Side-chain substitutions in a minibinder against a STAS/SEC14 domain protein

The starting design is a 63-residue minibinder that lays two helices against a STAS/SEC14 domain-containing protein from Erythrobacteraceae. Its first helix rests mainly on a helical stretch of the target, and its second lies across the target's loops. All structures and effects on binding described here are computed, and none has been measured.

Target sequence: MAITDRIVSARLNEEHGELHYRCGGLWDEHSIDELFDCLNRASEPLVRARKPIYALGDFTTAMPQVRATAEKIGAHLRNAKEFGLERMAIYGAPILMRMQYKRFAPDVNVEFFDTKGQALNWLREGR

Starting design: MSEEELFKEAMRLIDELDEKSLAEAFRLAYRRSRSSGSSSSPPSFSSSAERLAAILRQLLRRQ

Predicted starting complex, target first:
Amino acid sequence: MAITDRIVSARLNEEHGELHYRCGGLWDEHSIDELFDCLNRASEPLVRARKPIYALGDFTTAMPQVRATAEKIGAHLRNAKEFGLERMAIYGAPILMRMQYKRFAPDVNVEFFDTKGQALNWLREGR
Amino acid sequence: MSEEELFKEAMRLIDELDEKSLAEAFRLAYRRSRSSGSSSSPPSFSSSAERLAAILRQLLRRQ
């Protein structure tokens, strides 16, 4: 498996109202729409119900994207905020991925953690 | 180069590269059995991709 191999999967944890997803690899301005569609489909029940979205992202195989793709990701995140994204906890992201992500999504409530457990603890605080 | 300087230079290079070159930089950096002495023929990739790969390998060694 190459580090650039695209992966995305998403499911809704209805018990906790959480979108749990994994993404990795290298995308482009066209294929990134498939990643967005995957996340949007999984979160659709929360959006329809007008409930807040709490997202848990597994970024262990994530890597930085080219500028155009990173800009599209930032735009998608800003749109997700309008549709109810309240918090996003990301775990396992390499440092360069974290640096790029913060640059392109500065207005989103996102935090980075070393482990899934730390991410879940933060994601669930005060709920 | 300090680790901070390596990260800053890597981010600068990532901002300039197209998808193909970025992919190759990461593939080069993450190869497990890459020979360090095989430079008899120049790589077919951009010098920015080669430079990013070198920086990435330095950062990986520090983990």

On the binder's first helix, Phe7, Ala10 and Met11 cover a patch formed by target Ile95, Leu96, Met99 and Gln100. Binder Ile14 meets target Pro64, and binder Asp15 forms a salt bridge with target Arg103. From the second helix, Leu22 sits among target Leu26, Met63, Gln65 and Val66, Phe26 lies against target Met63 and Pro64, and Tyr30 reaches target Ile3. Each trial makes one substitution in the working design, the best binder so far, and is compared with it.

Trial 1 makes F26T in the second helix, replacing the ring that lies against target Met63 and Pro64. The substitution is predicted to diminish binding sharply, and the binder can no longer be placed reliably on the target. Threonine is probably too short and polar to cover this nonpolar stretch of loop.

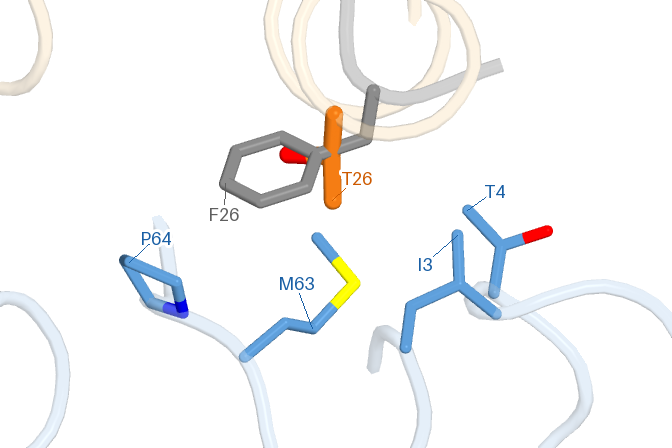
F26T near target Ile3, Thr4, Met63 and Pro64, with the old side chain in gray, the new one in orange and target residues in blue. Only one of the repeated predictions is pictured each time, with dashes for its possible hydrogen bonds; the description keeps to bonds found in a majority of the models.

Trial 2 makes F7Q in the first helix, where the phenylalanine touches target Ile95, Leu96 and Met99. This is predicted to boost binding, and Gln7 enters the working design. Glutamine touches the same residues, so the contacts alone do not explain the gain. Its methylene groups may supply enough packing while its amide suits a partly exposed position.

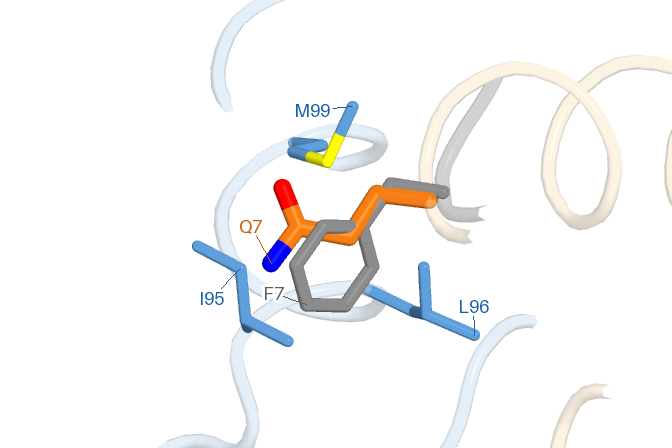
F7Q beside target Ile95, Leu96 and Met99.

Trial 3 tests M11L one turn along the helix, where methionine contacts target Leu96, Met99 and Gln100. Predicted binding is essentially unchanged, so Met11 stays. Leucine reaches the same partners, which suggests that either hydrophobic side chain can fill the space.

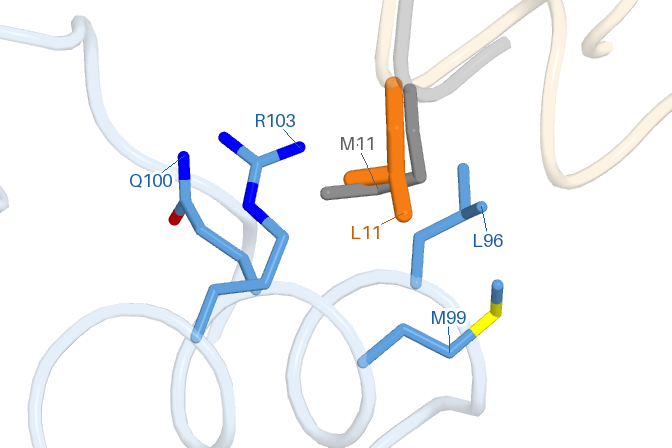
M11L with target Leu96, Met99, Gln100 and Arg103.

Trial 4 introduces E19V near the start of the second helix. The glutamate forms a salt bridge with target Arg6 and touches target Leu26, while lying close to the negative charge of target Asp28. The exchange is predicted to boost binding, and Val19 is carried forward with Gln7. Valine nestles against target Leu26, Asp28 and Val66, and binder Leu22 regains its original contact with target Met63. Relief of charge repulsion and added nonpolar packing plausibly outweigh the lost salt bridge.

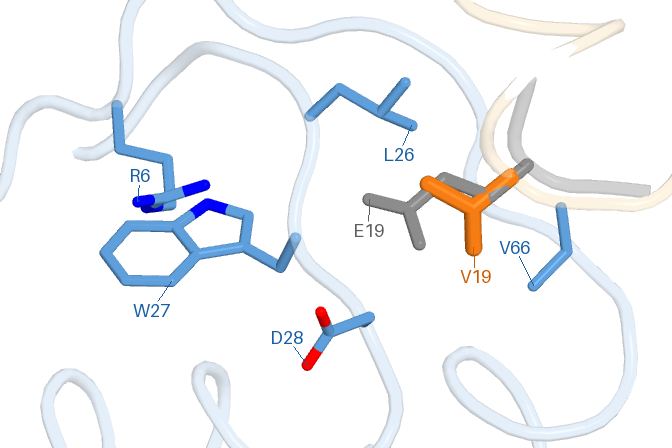
E19V among target Arg6, Leu26, Trp27, Asp28 and Val66.

Trial 5 repeats M11L with Val19 now present and the methionine still against target Leu96, Met99 and Gln100. Predicted binding again holds level, and the substitution is left out. This time leucine touches only target Met99 and Gln100, so reaching Leu96 from this position seems dispensable.

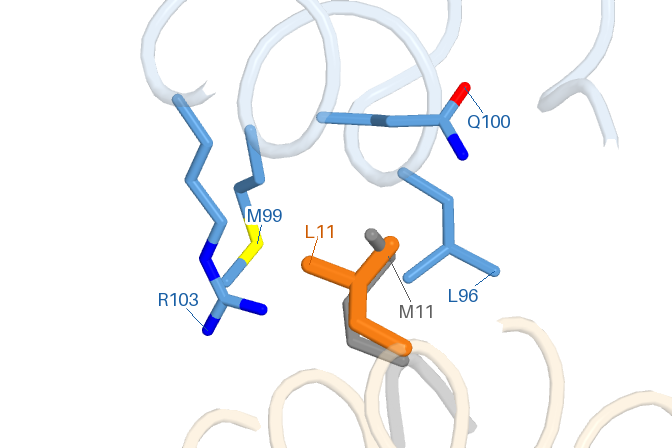
M11L shown against target Leu96, Met99, Gln100 and Arg103.

Trial 6 makes K8R at a first-helix position with no consistent target contact. There is no appreciable change in predicted binding, and Lys8 remains. Arginine likewise finds no lasting partner, as might be expected of a conservative swap outside the interface. Binder Leu59 comes into contact with target Leu96, without evident benefit.

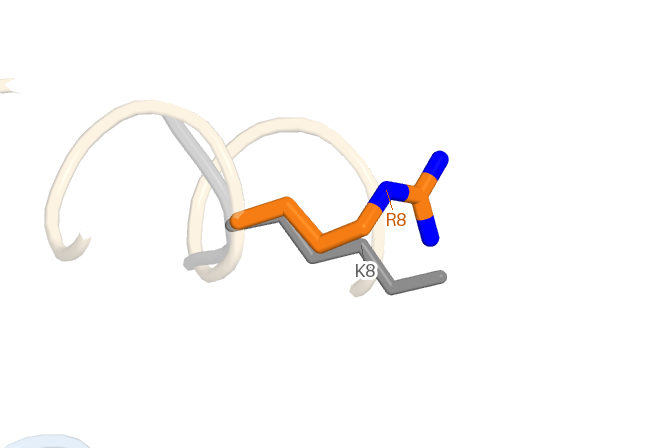
K8R, with no target residue near enough to be drawn.

Trial 7 moves to a binder loop with P43S, replacing a proline that does not regularly touch the target. Binding is predicted to stay about the same, so the working design keeps Pro43. Serine also makes no stable contact, and any added loop flexibility appears to matter little.

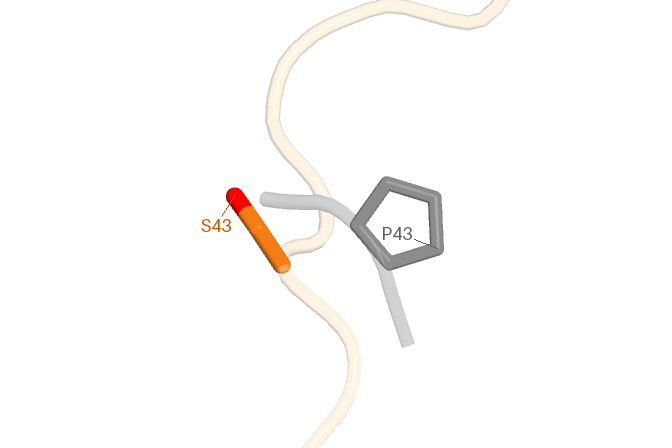
P43S, with no target residue within drawing range.

Trial 8 places A23R in the second helix, where alanine only grazes target Thr4 and Leu26. The predicted effect is neutral, and Ala23 is retained. Arginine makes fuller contact with both residues but brings its positive charge near target Arg6. Binder Leu22 also loses target Met63, and binder Phe26 loses target Ile3, so gains and losses may cancel.

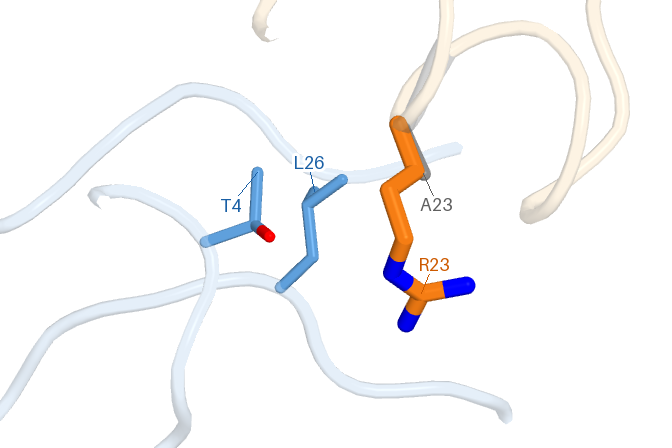
A23R next to target Thr4 and Leu26.

Trial 9 tests F26L, replacing a ring that in the working design spans target Ile3, Met63 and Pro64. Leucine is predicted to diminish binding and is not adopted. It keeps target Met63 and adds Thr4 but gives up Ile3 and Pro64, while binder Leu22 slips off target Met63. Together with the larger loss for threonine, this suggests that hydrophobic bulk helps here and that a broad ring covers the surface best.

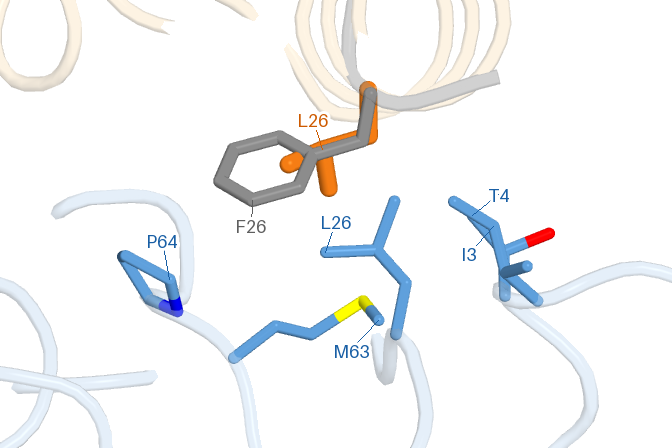
F26L with target Ile3, Thr4, Leu26, Met63 and Pro64.

Trial 10 makes I14E in the first helix, where isoleucine leans on target Pro64. Predicted binding is greatly diminished, and Ile14 stays. No dependable bound arrangement emerges, so the new contacts are unknown. A likely cause is the cost of stripping water from a carboxylate in a space that suits a nonpolar side chain.

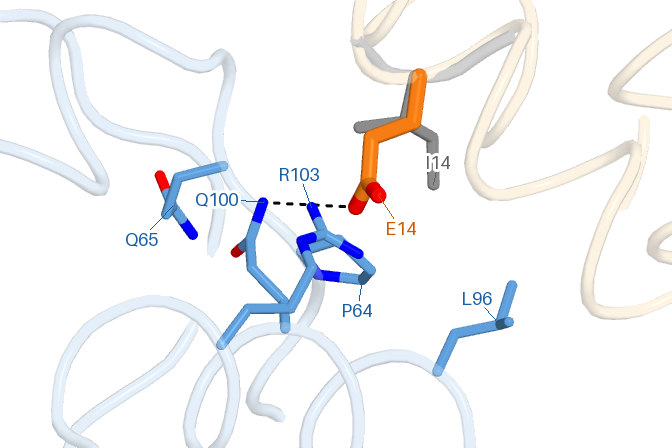
I14E near target Pro64, Gln65, Leu96, Gln100 and Arg103.

Trial 11 introduces D18Y in the loop between the first two helices, where aspartate just brushes target Val66. The substitution is predicted to diminish binding and is set aside. Tyrosine makes the same marginal contact, leaving the loss unexplained at the interface. Aspartate often stabilizes the start of a helix and may do so here.

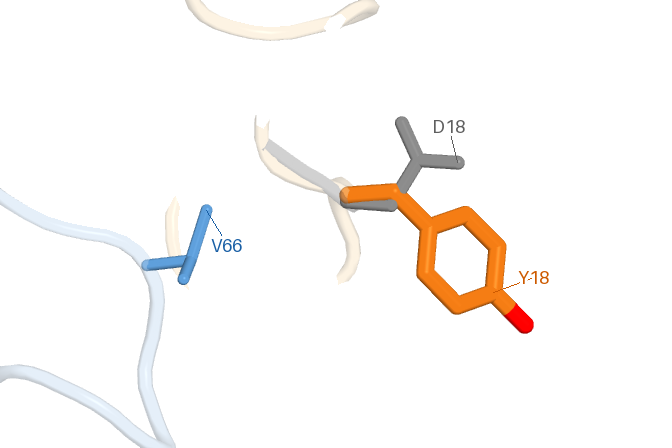
D18Y beside target Val66.

Trial 12 makes D15L in the first helix, where the aspartate now forms salt bridges with both target Arg67 and Arg103. Predicted binding scarcely moves, and Asp15 is kept. Leucine rests against both arginines and target Phe104, while binder Leu22 loses target Met63. Nonpolar packing appears to compensate for the missing charge pairs.

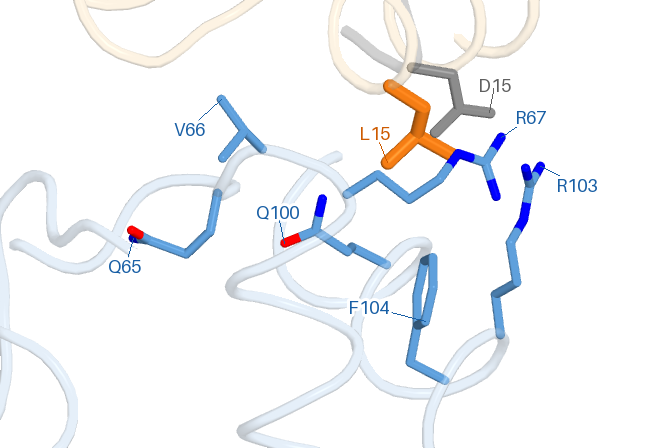
D15L among target residues including Arg67, Arg103 and Phe104.

Trial 13 tests V19I, adding a carbon to the side chain that touches target Leu26, Asp28 and Val66. The two versions are predicted to bind about equally, so Val19 remains. Isoleucine has the same partners, and binder Leu59 picks up target Leu96. The site seems to accept either branched hydrophobic residue.

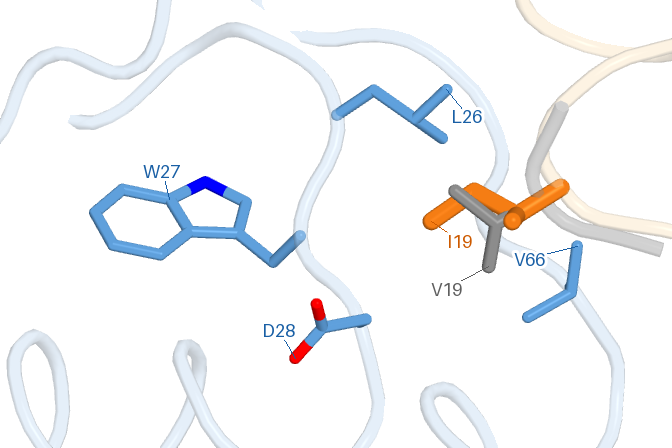
V19I with target Leu26, Trp27, Asp28 and Val66.

Trial 14 makes Q7N, shortening the amide side chain that lies on target Ile95, Leu96 and Met99. This leaves predicted binding much as it was, and Gln7 stays. Asparagine retains target Leu96 and Met99 but no longer reaches Ile95, which suggests that this contact contributes little.

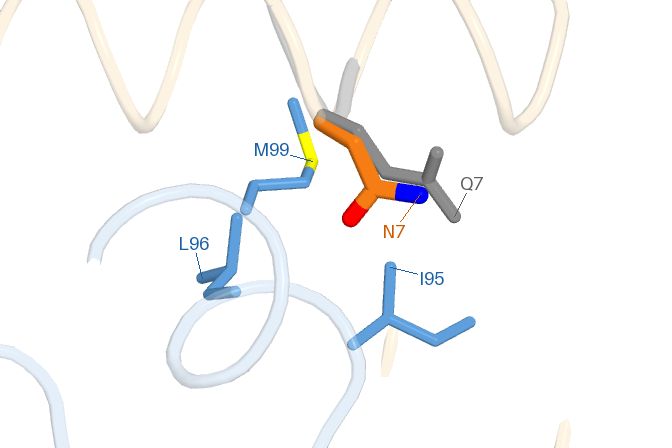
Q7N beside target Ile95, Leu96 and Met99.

Trial 15 places A10L in the first helix, where the alanine methyl meets target Leu96. The larger residue is predicted to diminish binding severely and is discarded. Leucine still touches target Leu96, so no lost partner accounts for the result. The helix may sit too close to the target here to accommodate extra bulk.

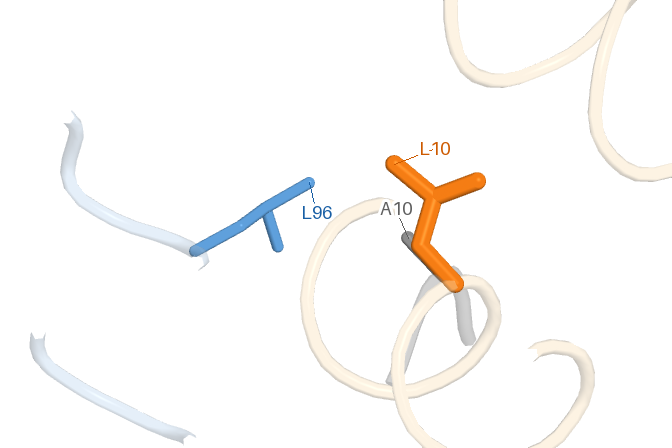
A10L facing target Leu96.

Trial 16 tests D15R, reversing the charge of the residue paired with target Arg67 and Arg103. Binding is strongly diminished in the prediction, and Asp15 is retained. The new arginine lies near both positive charges and presses against target Arg103, while binder Leu22 loses target Met63. Since neutral leucine is tolerated, repulsion is a likelier cause than the missing salt bridges alone.

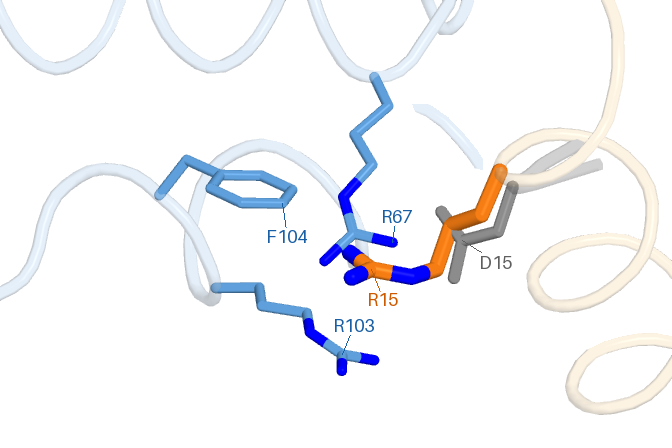
D15R near target Arg67, Arg103 and Phe104.

Trial 17 makes L22F in the second helix, where leucine sits among target Leu26, Met63, Gln65 and Val66. This is predicted to diminish binding by a wide margin, so Leu22 stays. Phenylalanine keeps those partners and adds target Pro64. Touching more of the target need not mean fitting it better, and the rigid ring probably crowds the site.

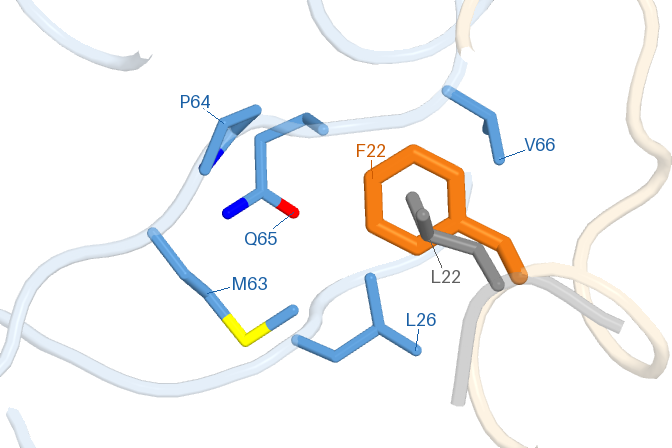
L22F among target Leu26, Met63, Pro64, Gln65 and Val66.

The best design overall carries F7Q and E19V. It is predicted to bind better than the starting design, and its interface is modelled with confidence.

Final design: MSEEELQKEAMRLIDELDVKSLAEAFRLAYRRSRSSGSSSSPPSFSSSAERLAAILRQLLRRQ

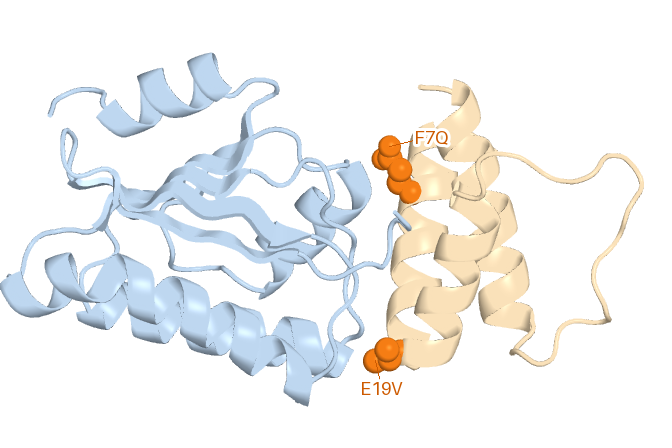
The final complex, with the target in pale blue, the binder in pale orange and the substituted side chains, Gln7 and Val19, as orange spheres.

The predictions favor a binder with closely fitted nonpolar side chains around the target loop from Met63 to Val66. Binder Ile14, Leu22 and Phe26 appear to carry this core, calling for an aliphatic residue at position 14, a leucine-sized one at 22 and an aromatic ring at 26. Nearby, binder position 19 favors valine or isoleucine over a glutamate next to target Asp28. Binder Tyr30 maintains its contact with target Ile3, but alternatives there are untested.

Against the target's helical patch, the predictions favor glutamine or asparagine at binder position 7, a small alanine at 10, and methionine or leucine at 11. Binder position 15 can meet target Arg67 and Arg103 with either the charge of aspartate or the packing of leucine. The binder changes to avoid are extra bulk at 10 or 22, a negative charge at 14, a positive charge at 15, tyrosine in place of Asp18, and a smaller side chain at 26.